Interviewer: The target is a bacterial hydrogenase formation chaperone of the HypC/HybG/HupF family.

Its sequence is: MCLALPLKVTSLSKNQAVMEDGRMVNCSLVKKVKMGDWLMVKSNLAVAKLTPSEAKSMCSALREISNGIKA

The starting binder is: DREFREFARQFRRFFRRARRRMRRRRGGRRRRKIRILERIFQLVALQLRIIIRRVRRDKRSDEESREILKIIFEIMAAAAESILSILKD

This is the structural model for those sequences.
């Protein structure tokens, strides 16, 4: 089980987006998704759009948590 | 909203207990583990705040609301599993 991830949209098709890591994400719950948007993703479902600042904060926290567990 | 508040209260209580248990432990890695616990809590608080802000701005069907609540629960559950893993380490 994973925490939600901040991912950037690299392409769009109907109600789906391909994220920067290659996964396909359902965007039916989020309106007006555009190329380059940051989305908060859980279980391959986009739950919210993120500002760049929010995405950066999440990425930083996730990195710290991951590094701390590995050490 | 009532279900969300109950989940948030339970998670906050769980976090405080985990932090207290970690503070009572001895060892050179204690300080780092407490920092990781605090980071997990901060991340979850941020994610939930964003989801709630979105929910309050948008009108949603009952089905959409249930899906969002399920996701909130899954985020809290994942955080709890991570915290328990740290406590067992």
């Amino acid at each position: 089980m994973c925490l939600a991830l901040p991912l950037k949209v690299t392409s769009l098709s109907k109600n789906q987006a391909v994220m920067e890591d290659g996964r396909m994400v359902n965007c039916s719950l989020v309106k007006k998704v555009k190329m380059g948007d940051w989305l908060m993703v859980k279980s391959n479902l986009a739950v919210a759009k993120l500002t760049p600042s929010e995405a950066k904060s999440m990425c930083s926290a996730l990195r710290e948590i991951s590094n701390g567990i590995k050490a | 909203d009532r279900e969300f508040r109950e989940f948030a209260r339970q998670f906050r209580r769980f976090f405080r207990r985990a932090r207290r248990r970690m503070r009572r432990r001895r060892g050179g890695r204690r300080r780092r583990k407490i920092r990781i616990l605090e980071r997990i809590f901060q991340l979850v608080a941020l994610q939930l705040r964003i989801i709630i802000r979105r929910v309050r701005r948008d009108k949603r069907s009952d089905e959409e609301s249930r899906e969002i609540l399920k996701i909130i629960f899954e985020i809290m559950a994942a955080a709890a599993e991570s915290i328990l893993s740290i406590l067992k380490d």

Designer: All structures and binding effects here are computed, judged from a model's prediction of the interface rather than measured.

Interviewer: Round 1 makes binder mutations I50M, E67D and E74L. I50, in helix 2, rests on target M40, L50 and E54; the helix 3 glutamates only graze the target. Tell me what this does to predicted affinity.

Designer: It leaves it about unchanged. The methionine adds target M58, while D67 and L74 stay peripheral. The starting design remains the baseline.

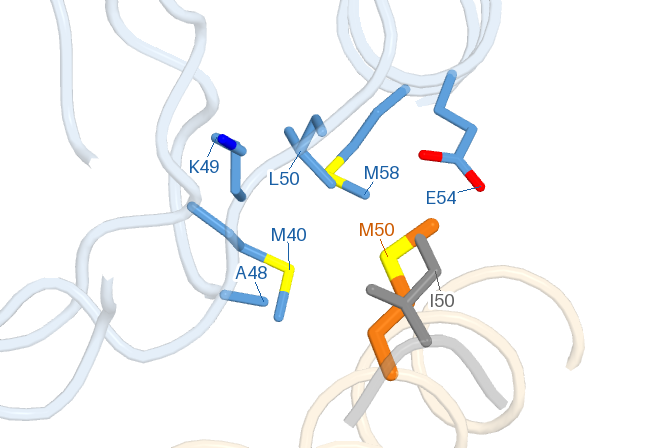
Binder I50M near target M40, L50, E54 and M58, with the old side chain gray, the new one orange and target residues blue. Only one of the repeated predictions is pictured each time, with dashes for its possible hydrogen bonds; the text goes by what most predictions agree on, which may be fewer bonds.

Interviewer: Round 2 tries R54L, I71F and A79V. The original residues touch target A48, target K42, L45 and V47, and faintly target L3, respectively. Is affinity expected to increase?

Designer: No, a large decrease is expected. F71 trades target L45 for A4, while the other two keep their neighbors. The ring may fit poorly against the target's strands, but no mutation is isolated.

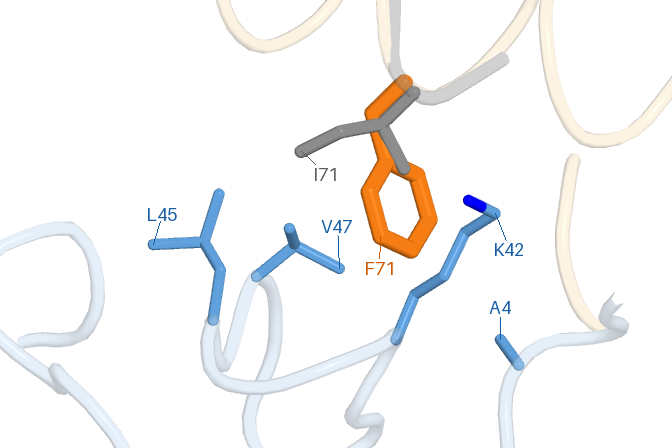
Binder I71F with target A4, K42, L45 and V47.

Interviewer: Round 3 is E74Q alone, at a glutamate that brushes target M1, K42 and S43. Explain what it does to binding.

Designer: It leaves predicted binding much the same. Glutamine still skims target K42 and S43, so the charge seems dispensable.

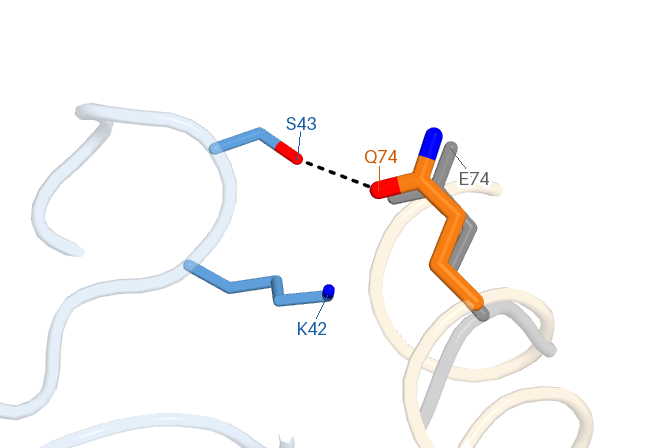
Binder E74Q with target K42 and S43.

Interviewer: Round 4 combines R39H, Q47M and E74Q. In helix 2, R39 forms a salt bridge with target E64, and Q47 hydrogen-bonds to the target's A4 backbone and touches its M40 and M58. What is the net effect?

Designer: No net effect is predicted. Both polar links go, but H39 and M47 preserve the packing, which may be enough.

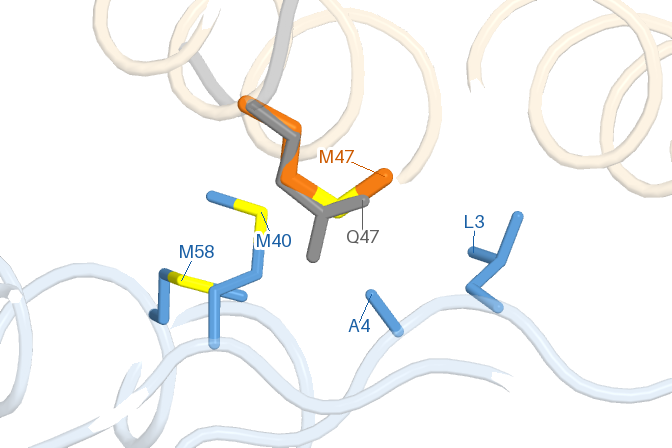
Binder Q47M with target L3, A4, M40 and M58.

Interviewer: Round 5 is A78S, in helix 3, where alanine lies against target M1, C2 and L3. Good or bad for binding?

Designer: Neither, in the prediction. Serine hydrogen-bonds to target K42 and the C2 backbone, perhaps just offsetting the lost packing.

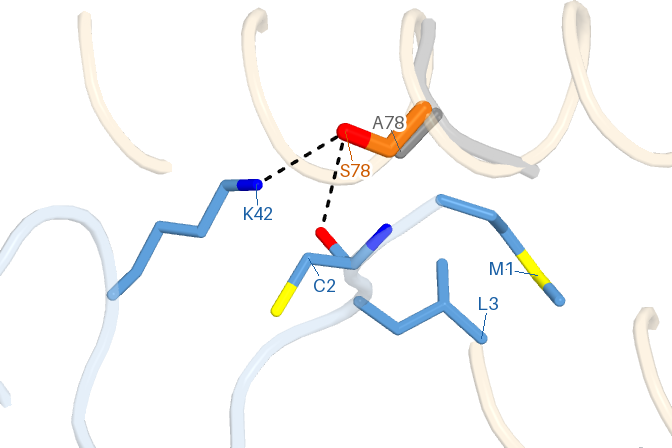
Binder A78S with target M1, C2, L3 and K42.

Interviewer: Round 6 brings E81V, at a helix 3 residue that hardly reaches target M1. What is the consequence for binding?

Designer: Essentially none is predicted. Valine finds no lasting partner, so its hydrophobic surface probably goes unused.

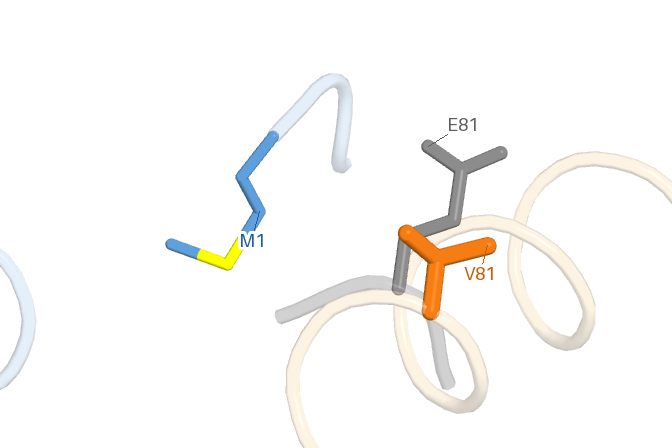
Binder E81V with target M1.

Interviewer: Round 7 joins R39H, I51H, R60E and A79S. R39 pairs with target E64, I51 covers target M40 and V47, loop residue R60 hydrogen-bonds to the target's L29 backbone, and A79 grazes target L3. What happens to affinity?

Designer: Predicted affinity falls sharply, and the binder can no longer be placed reliably. R39H is tolerated in round 4, so I suspect the polar histidine at hydrophobic position 51, though the others may contribute.

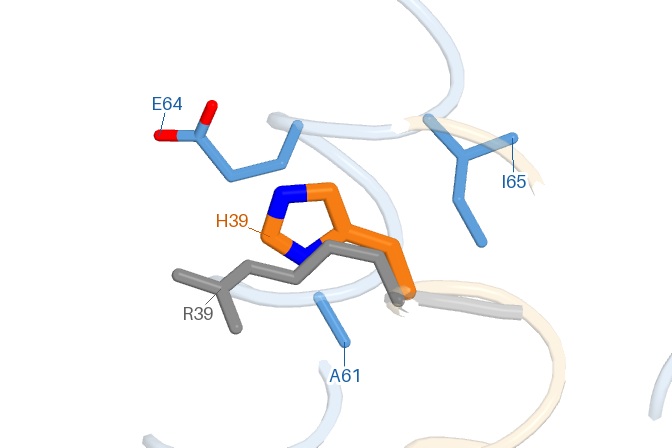
Binder R39H with target A61, E64 and I65.

Interviewer: Round 8 tests A77F, at a helix 3 alanine just within reach of target M1. Should we expect higher affinity?

Designer: No, no change is expected. The ring makes no consistent contact, so this position probably lies outside the interface.

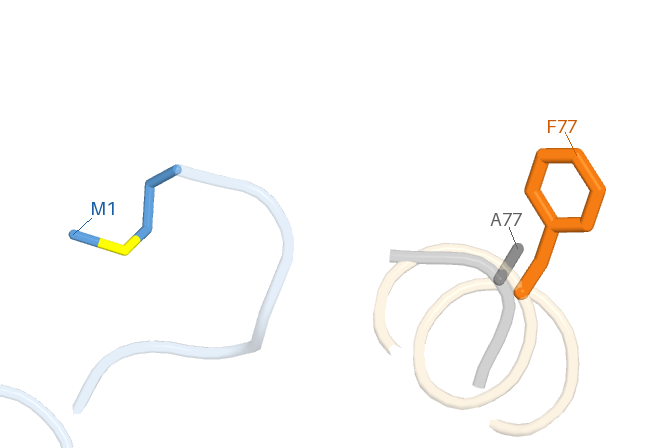
Binder A77F with target M1.

Interviewer: Round 9 makes Q47I, A78L and A79M. Q47 binds the target's A4 backbone, and the alanines sit by the target's first few residues. Explain the effect on binding.

Designer: Predicted binding is impaired. I47 keeps only target M40, while L78 and M79 both meet target L3. Methionine at 47 also lacks the hydrogen bond, so lost packing or crowding near the target's N-terminus is the likelier cause.

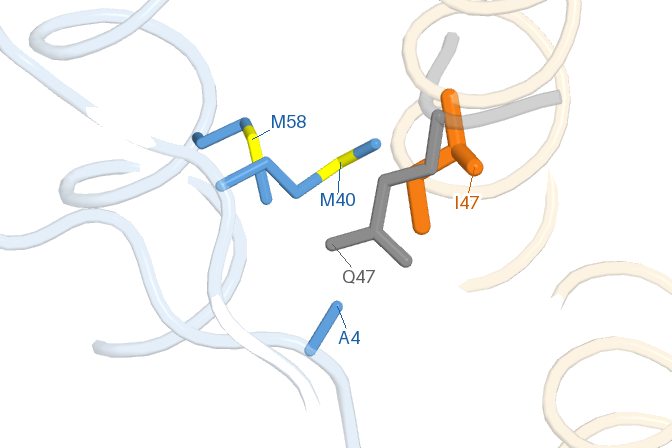
Binder Q47I with target A4, M40 and M58.

Interviewer: Round 10 has R2M, I50V and A78D. R2, in helix 1, is away from the target; I50 touches target M40, L50 and E54, and A78 target M1, C2 and L3. What is the net effect?

Designer: A predicted gain, and all three enter the baseline. D78 forms a salt bridge with target K42, V50 gives up target M40, and M2 stays out of contact. The charge pair is a plausible cause, though it isn't tested alone.

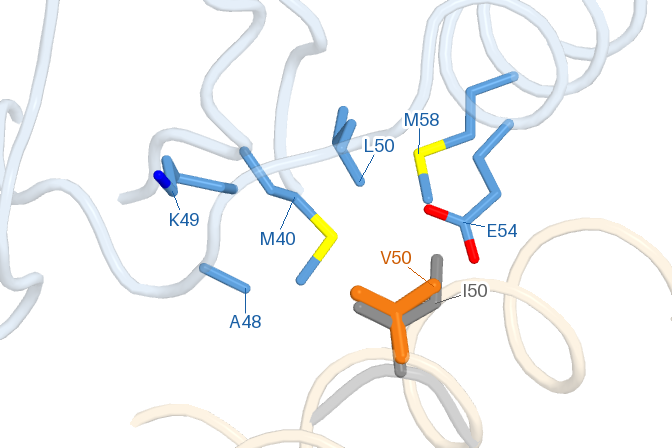
Binder I50V with target M40, L50, E54 and M58.

Interviewer: Round 11 tries I40E, L43A and L46I along helix 2. I40 touches target I65, L43 nestles among target L3, M58, A61, L62 and I65, and L46 meets target S57 and M58. Good or bad?

Designer: Neither, as modelled. E40 retains target I65 and I46 retains target M58, but A43 scarcely reaches its neighbors. Binder V44 picks up target L3, yet the contacts don't really explain this tolerance. The baseline stands.

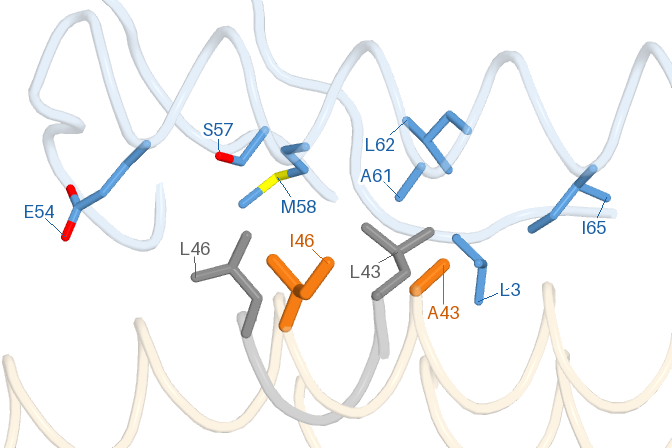
Binder L43A and L46I with target L3, M58, A61, L62 and I65.

Interviewer: Round 12 is R53K, at a helix 2 arginine paired with target E54. What follows for binding?

Designer: No real change is predicted. Lysine loses the salt bridge, but binder R54 takes it over, which may compensate.

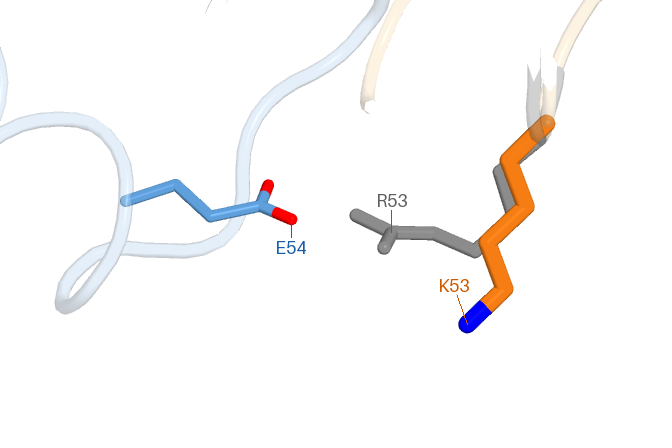
Binder R53K with target E54.

Interviewer: Round 13 combines R54Q, E74L, I75V and D78Y. R54 touches target A48, E74 skims target K42 and S43, I75 lies on target A4 and K42, and D78 pairs with that lysine. Tell me the effect on affinity.

Designer: The prediction is far lower. Q54 gains a backbone hydrogen bond to target K49, and L74 reaches target K42. But V75 loses its packing and Y78 loses the salt bridge, which together may loosen helix 3.

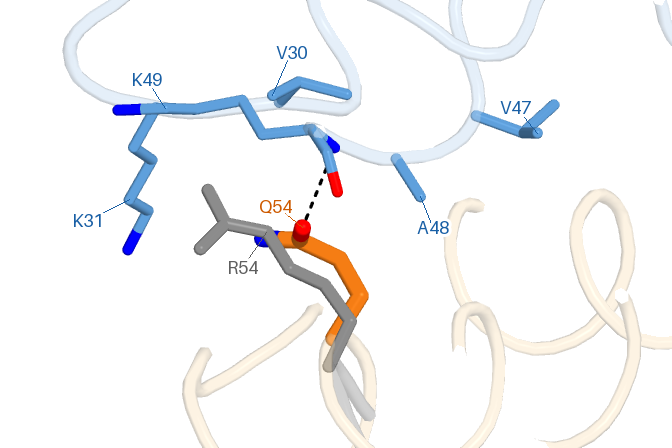
Binder R54Q with target V47, A48 and K49.

Interviewer: Round 14 makes I40K, Q47K and D78M. I40 contacts target I65, Q47 target A4, M40 and M58, and D78 target C2 and K42. Is an increase expected?

Designer: No, a steep decrease is expected, and the binder shifts. K40 pairs with target E64, but K47 keeps only target M58, and M78 cannot bridge to target K42. A charge in the largely nonpolar site around 47 may be costly.

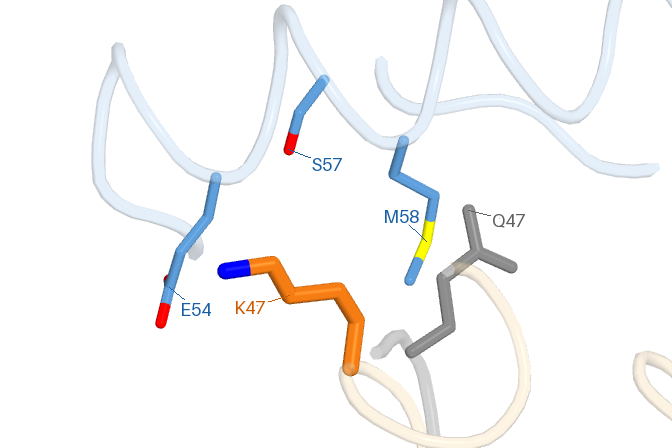
Binder Q47K with target E54, S57 and M58, the old binder overlaid on the new pose.

Interviewer: Round 15 tries R32K, I36Y, K59H and E74D. In helix 2, R32 hydrogen-bonds to the backbone of target G68 and A71, and I36 rests on that glycine. Loop residue K59 is free, and E74 is peripheral. Explain what happens.

Designer: Modelled binding weakens. K32 lets go, Y36 lies on target I65 and I69, and the other two contribute little contact. Losing arginine's hold on the target's C-terminus could matter, as could tyrosine's bulk.

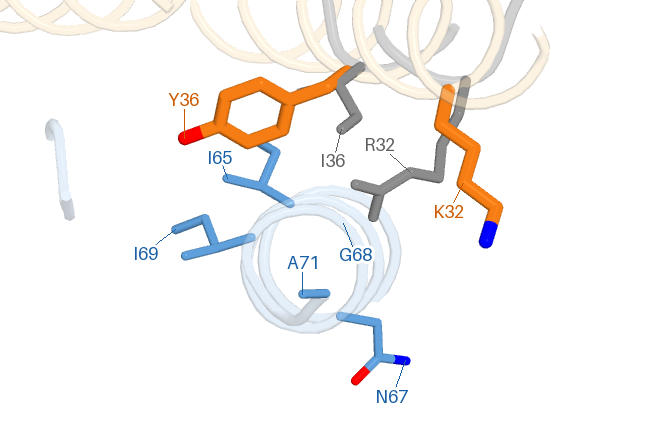
Binder I36Y and R32K with target I65, G68, I69 and A71.

Interviewer: Round 16 is S82L, at a helix 3 serine touching target M1. What is the net effect?

Designer: A net gain is predicted, and L82 joins the baseline. Leucine reaches target I69, probably adding hydrophobic contact that serine is too small and polar to make. Here the credit belongs to one mutation.

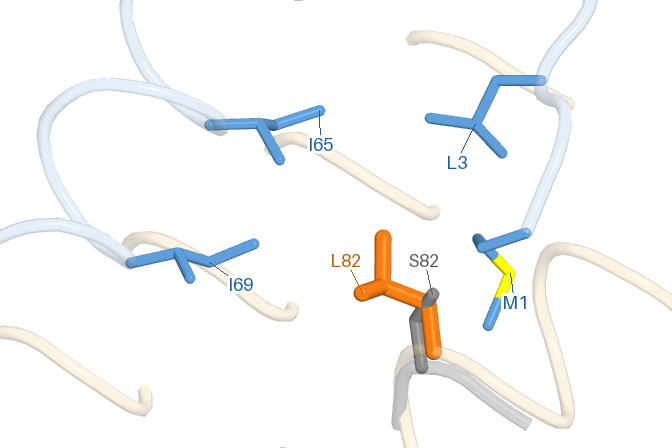
Binder S82L with target M1, L3, I65 and I69.

Interviewer: Round 17 takes R39H alone. The arginine lies along target A61, E64 and I65 and pairs with the glutamate. Good or bad?

Designer: The prediction says neither. Histidine still touches target E64 and I65 without the salt bridge, which therefore seems optional. R39 stays.

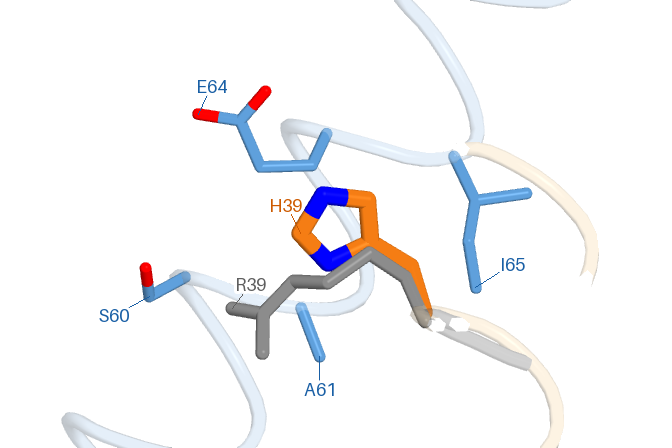
Binder R39H with target A61, E64 and I65.

Interviewer: Round 18 brings I36T, E64D, E67L and A79N. I36 touches target G68, binder E64 and E67 both touch target L29, and A79 brushes target L3. What is the consequence?

Designer: Predicted binding becomes stronger, and all four are kept. T36 meets target I65, while D64 and N79 keep the same partners. L67 covers target L29 and L45, and binder I68 joins in on L29. Leucine should suit that hydrophobic patch better than glutamate, though its share isn't separable.

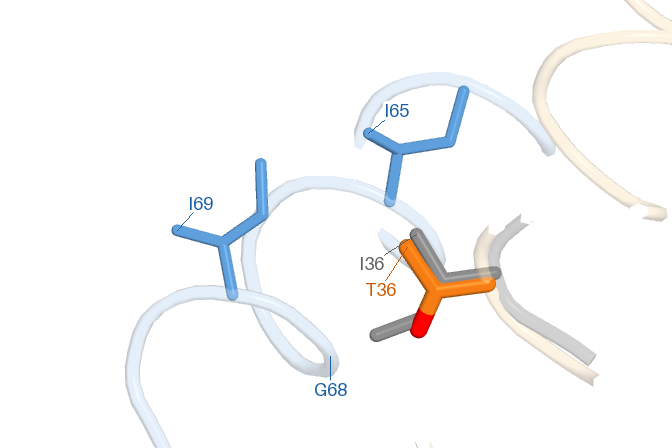
Binder I36T with target I65, G68 and I69.

Interviewer: Round 19 makes V50W, I71Y, I75E and D78Y. V50 sits among target M40, L50, E54 and M58; I71 and I75 span target V47, K42 and A4; D78 binds target C2 and K42. What does this do to affinity?

Designer: It lowers predicted affinity greatly, leaving no dependable pose. Three large rings and a new charge at packed positions probably overwhelm the fit, though I can't apportion the blame.

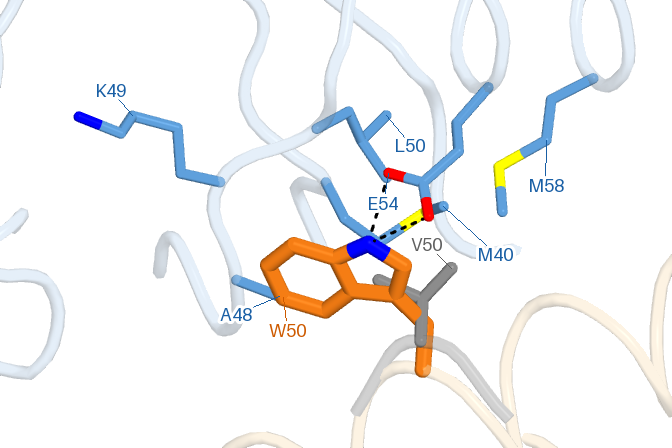
Binder V50W with target M40, L50, E54 and M58.

Interviewer: Which design is best overall?

Designer: The round 18 baseline, carrying R2M, I36T, I50V, E64D, E67L, A78D, A79N and S82L. It has a confidently modelled interface and is predicted to bind far better than the start.

Its sequence is: DMEFREFARQFRRFFRRARRRMRRRRGGRRRRKIRTLERIFQLVALQLRVIIRRVRRDKRSDEDSRLILKIIFEIMADNAELILSILKD

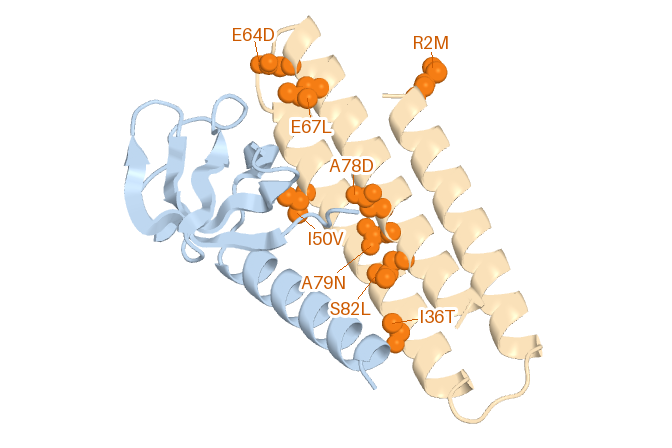
The final complex, with the target pale blue, the binder pale orange and side chains that differ from the start as orange spheres.

Interviewer: What does this target want from a binder?

Designer: The predictions favor two helices presenting mostly aliphatic side chains. On binder helix 2, V50 and I51 cover target M40, and Q47 fits between target A4, M40 and M58, where methionine also seems acceptable. Binder L43 lies against the target's helix, although a variant with alanine there holds up.

On helix 3, they favor leucine at 67 by target L29 and L45, isoleucines at 71 and 75 over target V47, K42 and A4, and a short aspartate at 78 facing target K42. Leucine at 82, reaching target I69, is the only gain shown by a lone mutation. Binder R32 at the target's C-terminus seems worth keeping, while the individual salt bridges from binder 39 and 53 look dispensable, and changes at 74, 77 and 81 offer little.

The predictions argue against large residues at binder 78, aromatics at 50 or 71, lysine or isoleucine at 47, histidine at 51, and shrinking or charging 75. Those warnings all come from combined mutations, so each is an inference.